A glutamate on a loop marks this site, its negative charge set among several arginines, beside a strand whose backbone is open to pairing. The target is a DUF4352 domain-containing protein from Microbacterium keratanolyticum.

Target sequence: MTAQTWLRRAAPWAGAAVLLVAAWGVGVATPPEYAIEPAHVVTAQIGEEAGGRNIVATVTDVRAARGASTPTWQAPGTWLVVDLDAAAVVSSAAGLRGVTLQIGDLTFRASERMESFFGQRLVAGVPRSGSVAFELPEGALTGTAVLSFSTGSDTRGDSVIQVPIDLDALPVAADAELLPNGWSAR

Starting minibinder, 67 residues: QPKKKYYFFDPDGELLYYDEDDYDYYYNYGYDYYYDYYDSYYSSYRNSYYYRRYYRFRRRNFRKVPQ

A model of the two together, with the target as the first chain:
Amino acid sequence: MTAQTWLRRAAPWAGAAVLLVAAWGVGVATPPEYAIEPAHVVTAQIGEEAGGRNIVATVTDVRAARGASTPTWQAPGTWLVVDLDAAAVVSSAAGLRGVTLQIGDLTFRASERMESFFGQRLVAGVPRSGSVAFELPEGALTGTAVLSFSTGSDTRGDSVIQVPIDLDALPVAADAELLPNGWSAR
Amino acid sequence: QPKKKYYFFDPDGELLYYDEDDYDYYYNYGYDYYYDYYDSYYSSYRNSYYYRRYYRFRRRNFRKVPQ
């Protein structure tokens, strides 16, 4: 066996590997992780409970309006107010932070201009209730939108709950009052 | 692939956005914001506290939509 030269058999292999790793490691040290573990999507309709890996949620109503309000705040504009029940699946540290609305090529985050369910801590196994609101450009309430819920952190290996909304079918009220944060009666 | 952008309106009515490069920073700052809301329950300065934290976010993480 020509590989009896113990050092020569291992050295060429190790040396070539080191050189290849050094030359290529800088260029490919950050492999695209998105290609390995895409987010798992759970689709549900309004009124239908959706169970992701970290969040369980039910959208109970979607309301379009020319104004949004709470007992202590009000603003005119173009608003979509979403009423929902939500709970954490595993950890009570889960927050309702990944709340977005996609309309066409744009993705909107839930508004923080008022007190709402957005950003609130969820409790494992015990549904909380409330509303989130989206402030939108004038004329945005047309076509189909996709409402998304997640913890808002890295969604690789997590679930994203998606709820399609036919914006064309929504009546537009003068005002939509957000529900107070509470516990689900359901 | 293009980086995903997240749009929202600030209290002055200006359309802002952030993207995936801001994701970890916004997540950590938003997480602090959530807990500060509970801590501010005992404070008479709740709206002022929210306002200061909002402007800190704006200066560091949010970008204006080009005209």
């Amino acid at each position: 066996m020509t590989a009896q030269t113990w050092l020569r058999r291992a050295a060429p292999w190790a040396g070539a590997a080191v050189l290849l790793v050094a030359a290529w490691g800088v260029g490919v040290a950050t492999p695209p992780e998105y290609a390995i573990e895409p987010a798992h999507v759970v689709t549900a309709q309004i009124g239908e409970e959706a169970g992701g890996r970290n969040i369980v949620a039910t959208v109970t109503d979607v309301r379009a309006a020319r104004g949004a309000s709470t007992p202590t705040w009000q603003a005119p504009g173009t608003w979509l107010v979403v009423d929902l029940d939500a709970a954490a699946v595993v950890s009570s540290a889960a927050g309702l932070r990944g709340v977005t609305l996609q309309i066409g090529d744009l993705t909107f985050r839930a508004s923080e201009r008022m007190e709402s369910f957005f950003g609130q801590r969820l409790v494992a196994g015990v549904p909380r209730s409330g509303s989130v609101a989206f402030e939108l450009p004038e004329g945005a309430l047309t076509g189909t939108a996709v409402l998304s819920f997640s913890t808002g952190s890295d969604t690789r290996g997590d679930s994203v709950i998606q709820v399609p909304i036919d914006l064309d079918a929504l009546p537009v009220a003068a005002d939509a009052e957000l529900l107070p944060n509470g516990w689900s009666a359901r | 692939q293009p980086k995903k952008k997240y749009y929202f309106f600030d209290p002055d009515g200006e359309l802002l956005y952030y993207d995936e490069d801001d994701y970890d920073y916004y997540y950590n700052y938003g997480y602090d914001y959530y807990y500060d809301y509970y801590d501010s329950y005992y404070s008479s300065y709740r709206n002022s506290y929210y306002y200061r934290r909002y402007y800190r976010f704006r200066r560091r993480n949010f970008r204006k939509v080009p005209q």

All structures and binding effects here are computed, and none is measured.

At the start, the binder's first strand lies along the target's, with binder Tyr7 making backbone hydrogen bonds to target Thr107 and Arg109. The binder's first helix reaches target Arg97 and Ser153, and its second helix meets the glutamate, target Glu112. Below, residues belong to the binder unless marked as the target's.

## Candidate 1

With p.Asn28Asp/p.Tyr31Phe/p.Tyr38Arg, binding is expected to increase over the start. All three swaps lie in the first helix. Asn28 has no stable partner, whereas Asp28 forms a salt bridge with target Arg97. Tyr31 only grazes that arginine, while Phe31, lacking the hydroxyl, settles against target Arg97, Phe118 and Gly119. Position 38 stays peripheral. Charge pairing and closer packing plausibly share the credit, and all three swaps carry forward.

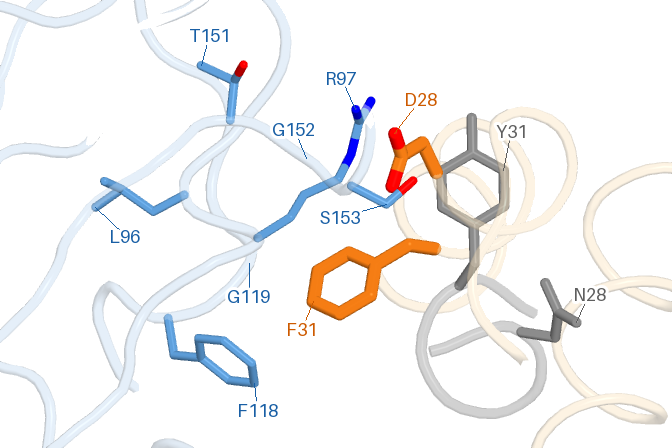
The p.Tyr31Phe and p.Asn28Asp swaps near target Arg97, Phe118 and Gly119, with old side chains gray, new ones orange and target residues blue. These views use one predicted model apiece and draw its polar contacts as dashes; the text goes by what most predictions agree on, which may be fewer bonds.

## Candidate 2

Modelled with the target, p.Phe8Gln/p.Pro11Ala seems a stronger binder than the best design so far. In the first strand, Phe8 simply rests on target Arg109. Gln8 keeps that contact and adds hydrogen bonds to target Glu112 and the backbone of target Ala110, which a phenyl ring cannot offer. This probably outweighs the backbone bond to target Arg113 lost at loop position 11. Both swaps are kept.

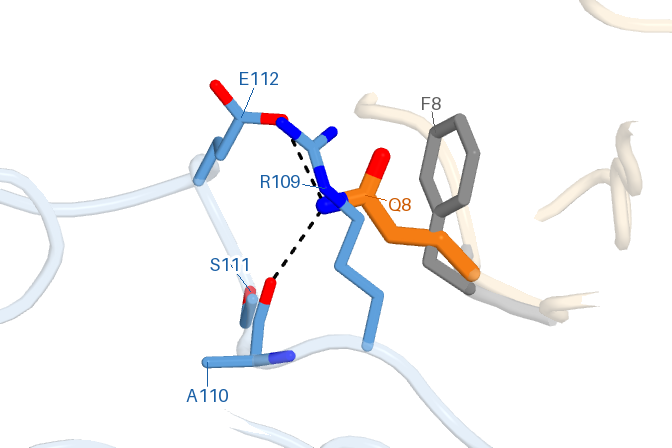
The p.Phe8Gln swap beside target Arg109, Ala110, Ser111 and Glu112.

## Candidate 3

Introduce p.Tyr6Phe/p.Tyr27Gln and predicted binding hardly moves. Either ring at strand position 6 lies against target Thr100 and Thr107, suggesting that the hydroxyl is dispensable. At helix position 27, neither residue holds a lasting contact in this pose. The swaps are set aside.

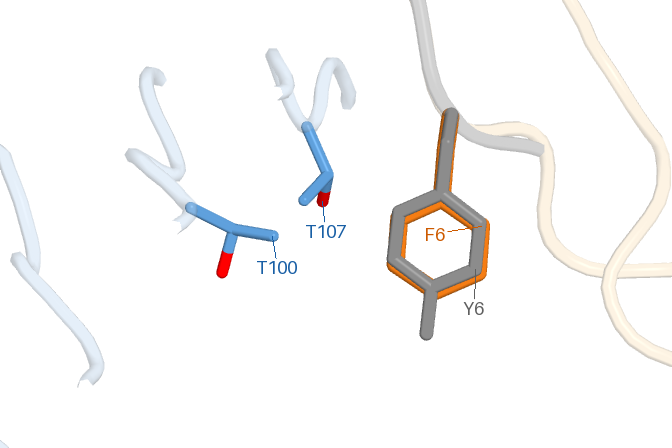
The p.Tyr6Phe swap beside target Thr100 and Thr107.

## Candidate 4

Predicted binding by p.Gln1Asp/p.Lys5Val/p.Arg58Tyr trails that of the best design so far. Positions 1 and 5 offer little contact before or after. Arg58, in the second helix, forms a salt bridge with target Glu112, although it sits near the like charge of target Arg109. Tyr58 engages neither, and Tyr54 also lets go of the glutamate as the binder shifts. Those losses are the likely cost, and nothing is kept.

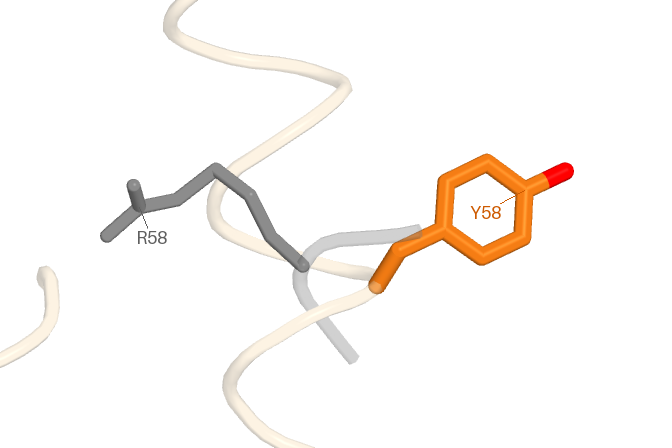
The p.Arg58Tyr swap, with the old binder laid onto the new pose and no target residue near enough to draw.

## Candidate 5

Once p.Gln1Met/p.Lys5Arg/p.Tyr6Phe/p.Gln8Met is made, binding is expected to fall sharply. Met1 finds target Ile36, and positions 5 and 6 keep their contacts. Met8 still touches target Glu112 but loses the hydrogen bonds of Gln8, while Phe31 slips off target Phe118. Methionine is about the size of glutamine, so polarity may be what position 8 lacks here. The set is dropped.

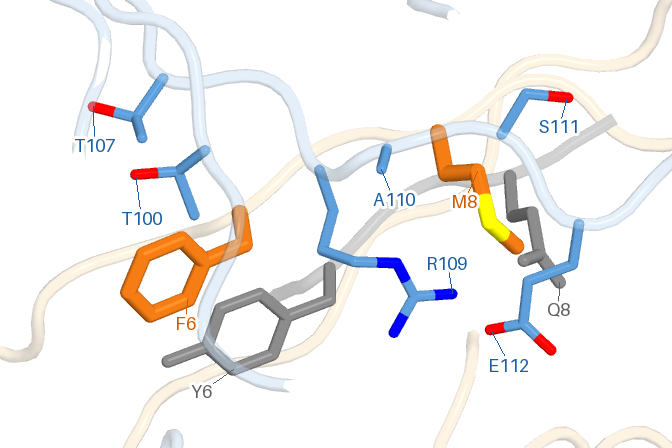
The p.Gln8Met and p.Tyr6Phe swaps near target Thr100, Thr107, Arg109 and Glu112.

## Candidate 6

In the modelled complex, p.Tyr29His/p.Gly30Ile/p.Asp32Pro/p.Tyr54Gln seems to bind about as well as the best design so far. Positions 29 and 30 stay off the interface. The salt bridge from Asp32 to target Arg97 disappears, as does the hydrogen bond from Tyr54 to target Glu112. New hydrogen bonds, from Asp24 to target Ser153 and Tyr26 to target Glu112, may compensate. These swaps are not adopted.

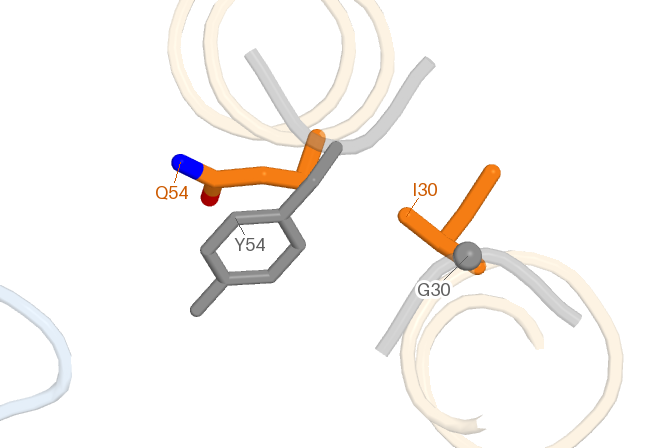
The p.Tyr54Gln and p.Gly30Ile swaps, with the old binder laid onto the new pose and no target residue near enough to draw.

## Candidate 7

Introduce p.Asp10Leu/p.Ala11Lys/p.Asp28Glu/p.Phe62Asn and predicted binding declines steeply. Beforehand, Asp10 and Ala11 skim target Arg113, Asp28 rests on target Ser153, and Phe62 brushes target Arg109. The variant cannot be placed reliably, so its contacts are unknown. Removing an acid and adding a lysine beside an arginine could be unfavorable. The swaps are discarded.

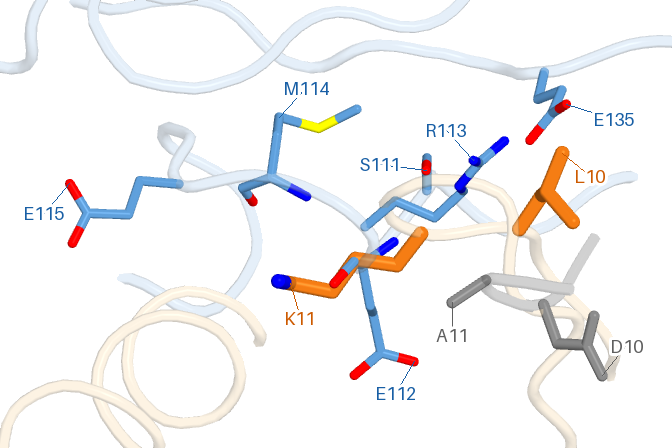
The p.Asp10Leu and p.Ala11Lys swaps laid onto the earlier pose, near target Glu112, Arg113 and Glu135.

## Candidate 8

Computed binding by p.Phe9Tyr/p.Tyr23His/p.Gly30Ile/p.Ser44Asp surpasses that of the best design so far. In the first strand, Tyr9 covers target Glu135, Leu136 and Pro137 just as Phe9 does. Position 23 trades a faint contact with target Arg109 for one with target Gly152, and positions 30 and 44 remain unengaged. The pose shifts, but the contacts do not explain the gain. All four swaps carry forward.

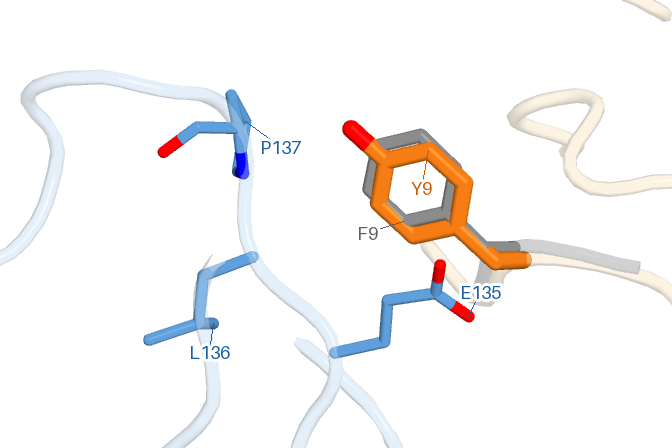
The p.Phe9Tyr swap beside target Glu135, Leu136 and Pro137.

## Candidate 9

With p.Tyr9Trp/p.Asp10Glu/p.Gly13Gln, binding is expected to drop far below the best design so far, and no dependable pose emerges. Tryptophan may be too large for the patch that takes phenylalanine or tyrosine. However, Asp10 borders target Arg113, and Gly13, though off the interface, could matter to the fold of the second strand. None of the three is retained.

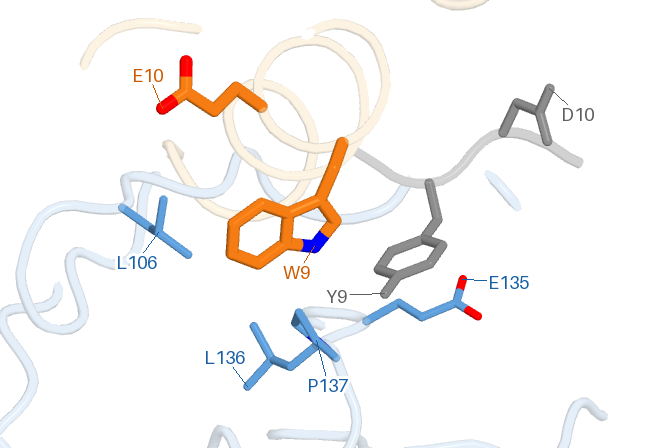
The p.Tyr9Trp and p.Asp10Glu swaps laid onto the earlier pose, near target Leu106, Glu135, Leu136 and Pro137.

## Candidate 10

The p.Ala11Arg/p.Arg38Tyr variant, as modelled, seems a weaker binder. In the best design so far, Ala11 has recovered the backbone hydrogen bond to target Arg113. Arg11 loses it, perhaps because the two positive side chains repel. Tyr38 gives up the light contacts of Arg38 with target Phe118 and Gln120. Nearby, Tyr35 moves from target Glu112 to target Arg121, and Asp39 releases target Gln120. Neither swap stays.

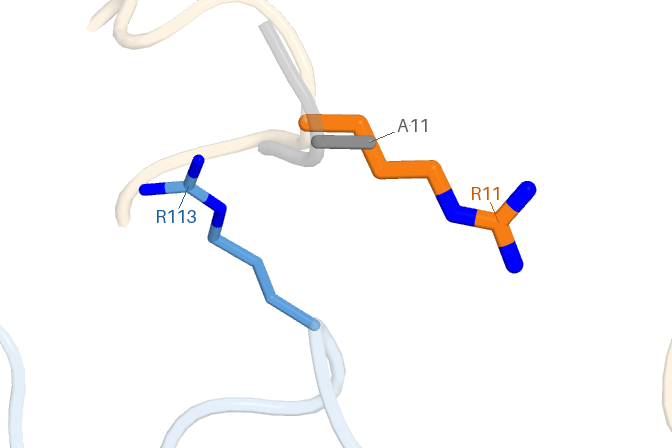
The p.Ala11Arg swap beside target Arg113.

## Candidate 11

Make p.Gln8Tyr/p.Tyr9Asp/p.Asp32Asn/p.Phe62Arg and the result is a large predicted decline, with no trustworthy placement on the target. Phe62 is marginal, but the other swaps remove the hydrogen-bonding amide of Gln8, the ring of Tyr9 and the charge that pairs Asp32 with target Arg97. In the old pose, Asp9 would also face a like charge, target Glu135. Any of these could contribute, and the set is dropped.

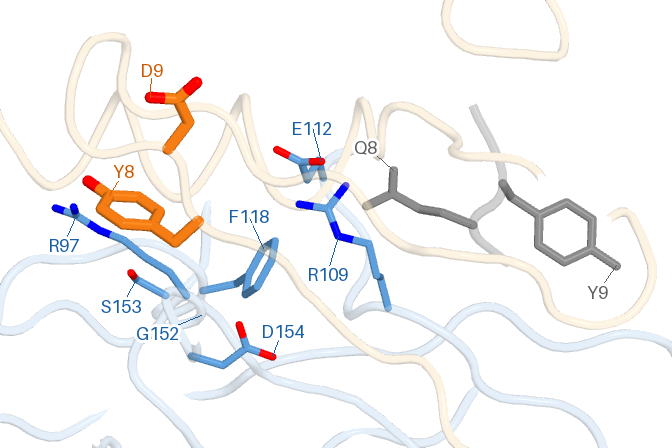
The p.Gln8Tyr and p.Tyr9Asp swaps laid onto the earlier pose, with target Arg97, Arg109, Glu112 and Phe118 among the residues drawn.

## Candidate 12

Predicted binding by p.Gln8Trp/p.Asp24Asn/p.Asp36His/p.Asp39Asn falls far behind the best design so far, and the pose is again uncertain. A bulky indole probably cannot reproduce the hydrogen bonds of Gln8. The first helix also loses three acids: Asp24 has no regular partner, but Asp36 forms salt bridges with target Arg97 and Arg121, and Asp39 bonds to target Gln120 and the backbone of target Arg121. Less negative charge may suit this arginine-rich surface poorly. Nothing carries forward.

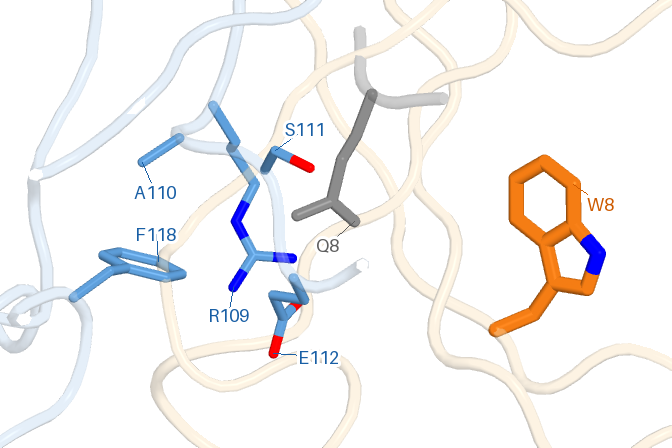
The p.Gln8Trp swap laid onto the earlier pose, near target Arg109, Ala110 and Glu112.

## Candidate 13

Once p.Tyr27Gln/p.Asp32Pro is made, binding is expected to rise greatly. Gln27 preserves the hydrogen bond that Tyr27 now makes to target Arg109 and also leans on target Arg97. Pro32 packs against that same Arg97, replacing a salt bridge. As the binder resettles, Asp24 meets target Ser153 and Tyr26 engages target Arg109 and Glu112, while Tyr18 leaves target Arg109.

Each swap appears earlier in a candidate with no predicted gain (3 and 6). Their value may therefore depend on each other or on the surrounding sequence. Both are kept.

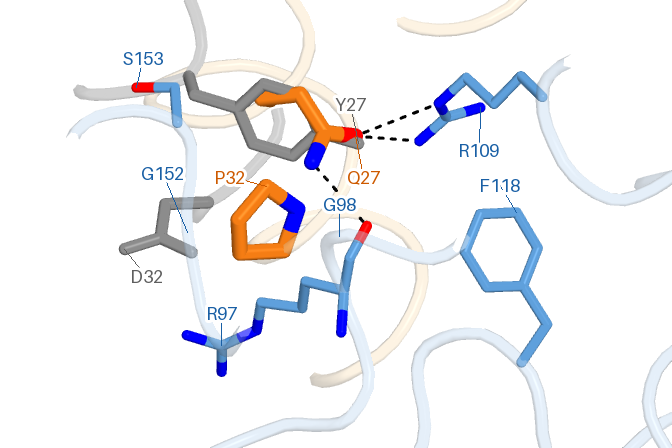
The p.Tyr27Gln and p.Asp32Pro swaps near target Arg97, Arg109, Phe118 and Ser153.

## Candidate 14

Modelled in complex, p.Lys4Trp/p.Gln8Tyr/p.Tyr18Phe/p.Asp24Asn seems a far weaker binder than the best design so far. Loop position 4 moves from target Thr107 to target Pro31, Phe18 closes on target Arg109, and position 24 stays against target Ser153. Tyr8 lies on target Arg109, like the original phenylalanine, without the bonds of Gln8 to target Ala110 and Glu112. Ring packing appears a poor substitute for them, though no swap is isolated. All four are discarded.

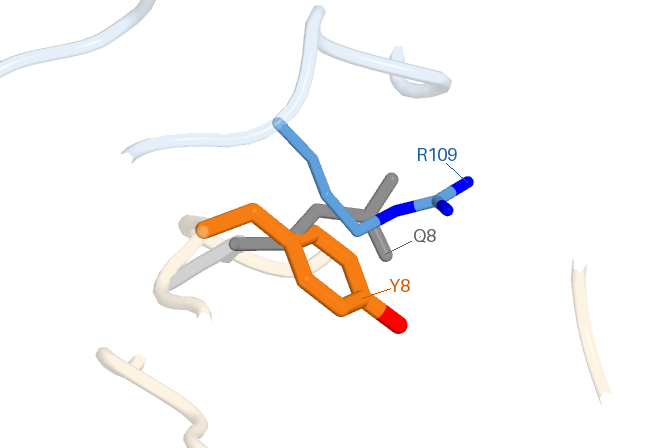
The p.Gln8Tyr swap beside target Arg109, with the old binder laid onto the new pose.

## Candidate 15

Introduce p.Lys4Arg/p.Tyr6Glu/p.Leu15Arg/p.Asp24Glu and predicted binding drops steeply, leaving no reliable pose to inspect. Before the swaps, Lys4 and Tyr6 lie along the target strand at Thr107, Leu15 grazes target Phe108, and Asp24 touches target Ser153. Putting charges in place of the ring and the leucine plausibly disturbs packing around the paired strands. These swaps are not kept.

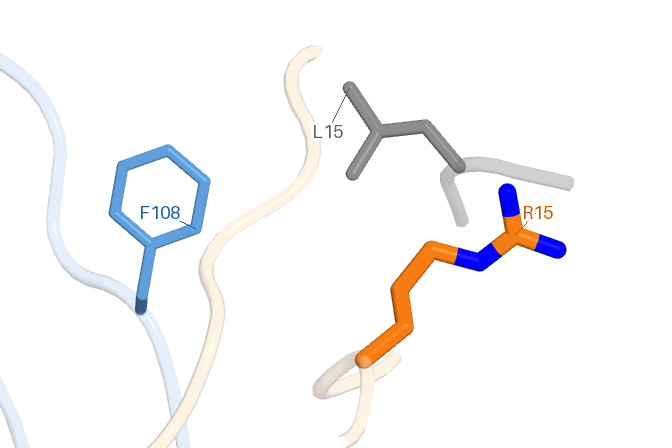
The p.Leu15Arg swap laid onto the earlier pose, beside target Phe108.

## What the target asks of a binder

The best design overall is candidate 13, which also inherits the swaps of candidates 1, 2 and 8. It is predicted to bind far better than the start, with a confidently modelled interface.

Final sequence: QPKKKYYQYDADGELLYYDEDDHDYYQDYIFPYYYDYRDSYYSDYRNSYYYRRYYRFRRRNFRKVPQ

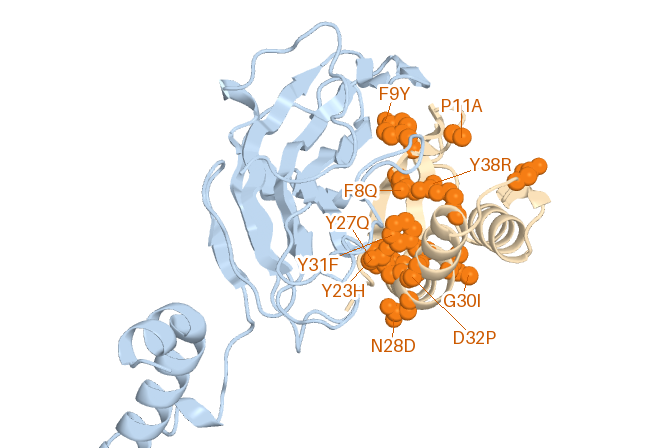
The final complex, with the target pale blue, the binder pale orange and side chains that differ from the start as orange spheres.

Because the swaps come in groups, preferences at single positions remain inferences. The predictions favor a binder strand paired through the backbone of Tyr7 with target Thr107 and Arg109. On either side, phenylalanine or tyrosine suits position 6, over the target threonines, and position 9, over target Glu135 to Pro137. Position 8 does best as glutamine, bonding to target Ala110 and Glu112, while Asp10 and Ala11 make backbone bonds to target Arg113.

In the helices, the predictions favor surrounding target Glu112 with hydrogen-bond donors (Tyr26, Tyr35 and Tyr54) and a positive charge (Arg58). Target Arg97 takes close packing from Gln27, Phe31 and Pro32 together, and Asp28 and Asp39 supply polar partners for target Ser153 and Gln120.

The predictions disfavor candidates with methionine or an aromatic ring at position 8, tryptophan at 9, an acid at 6 or 9, or a positive side chain at 11, as well as those that lose Arg58 or strip several acids from the first helix.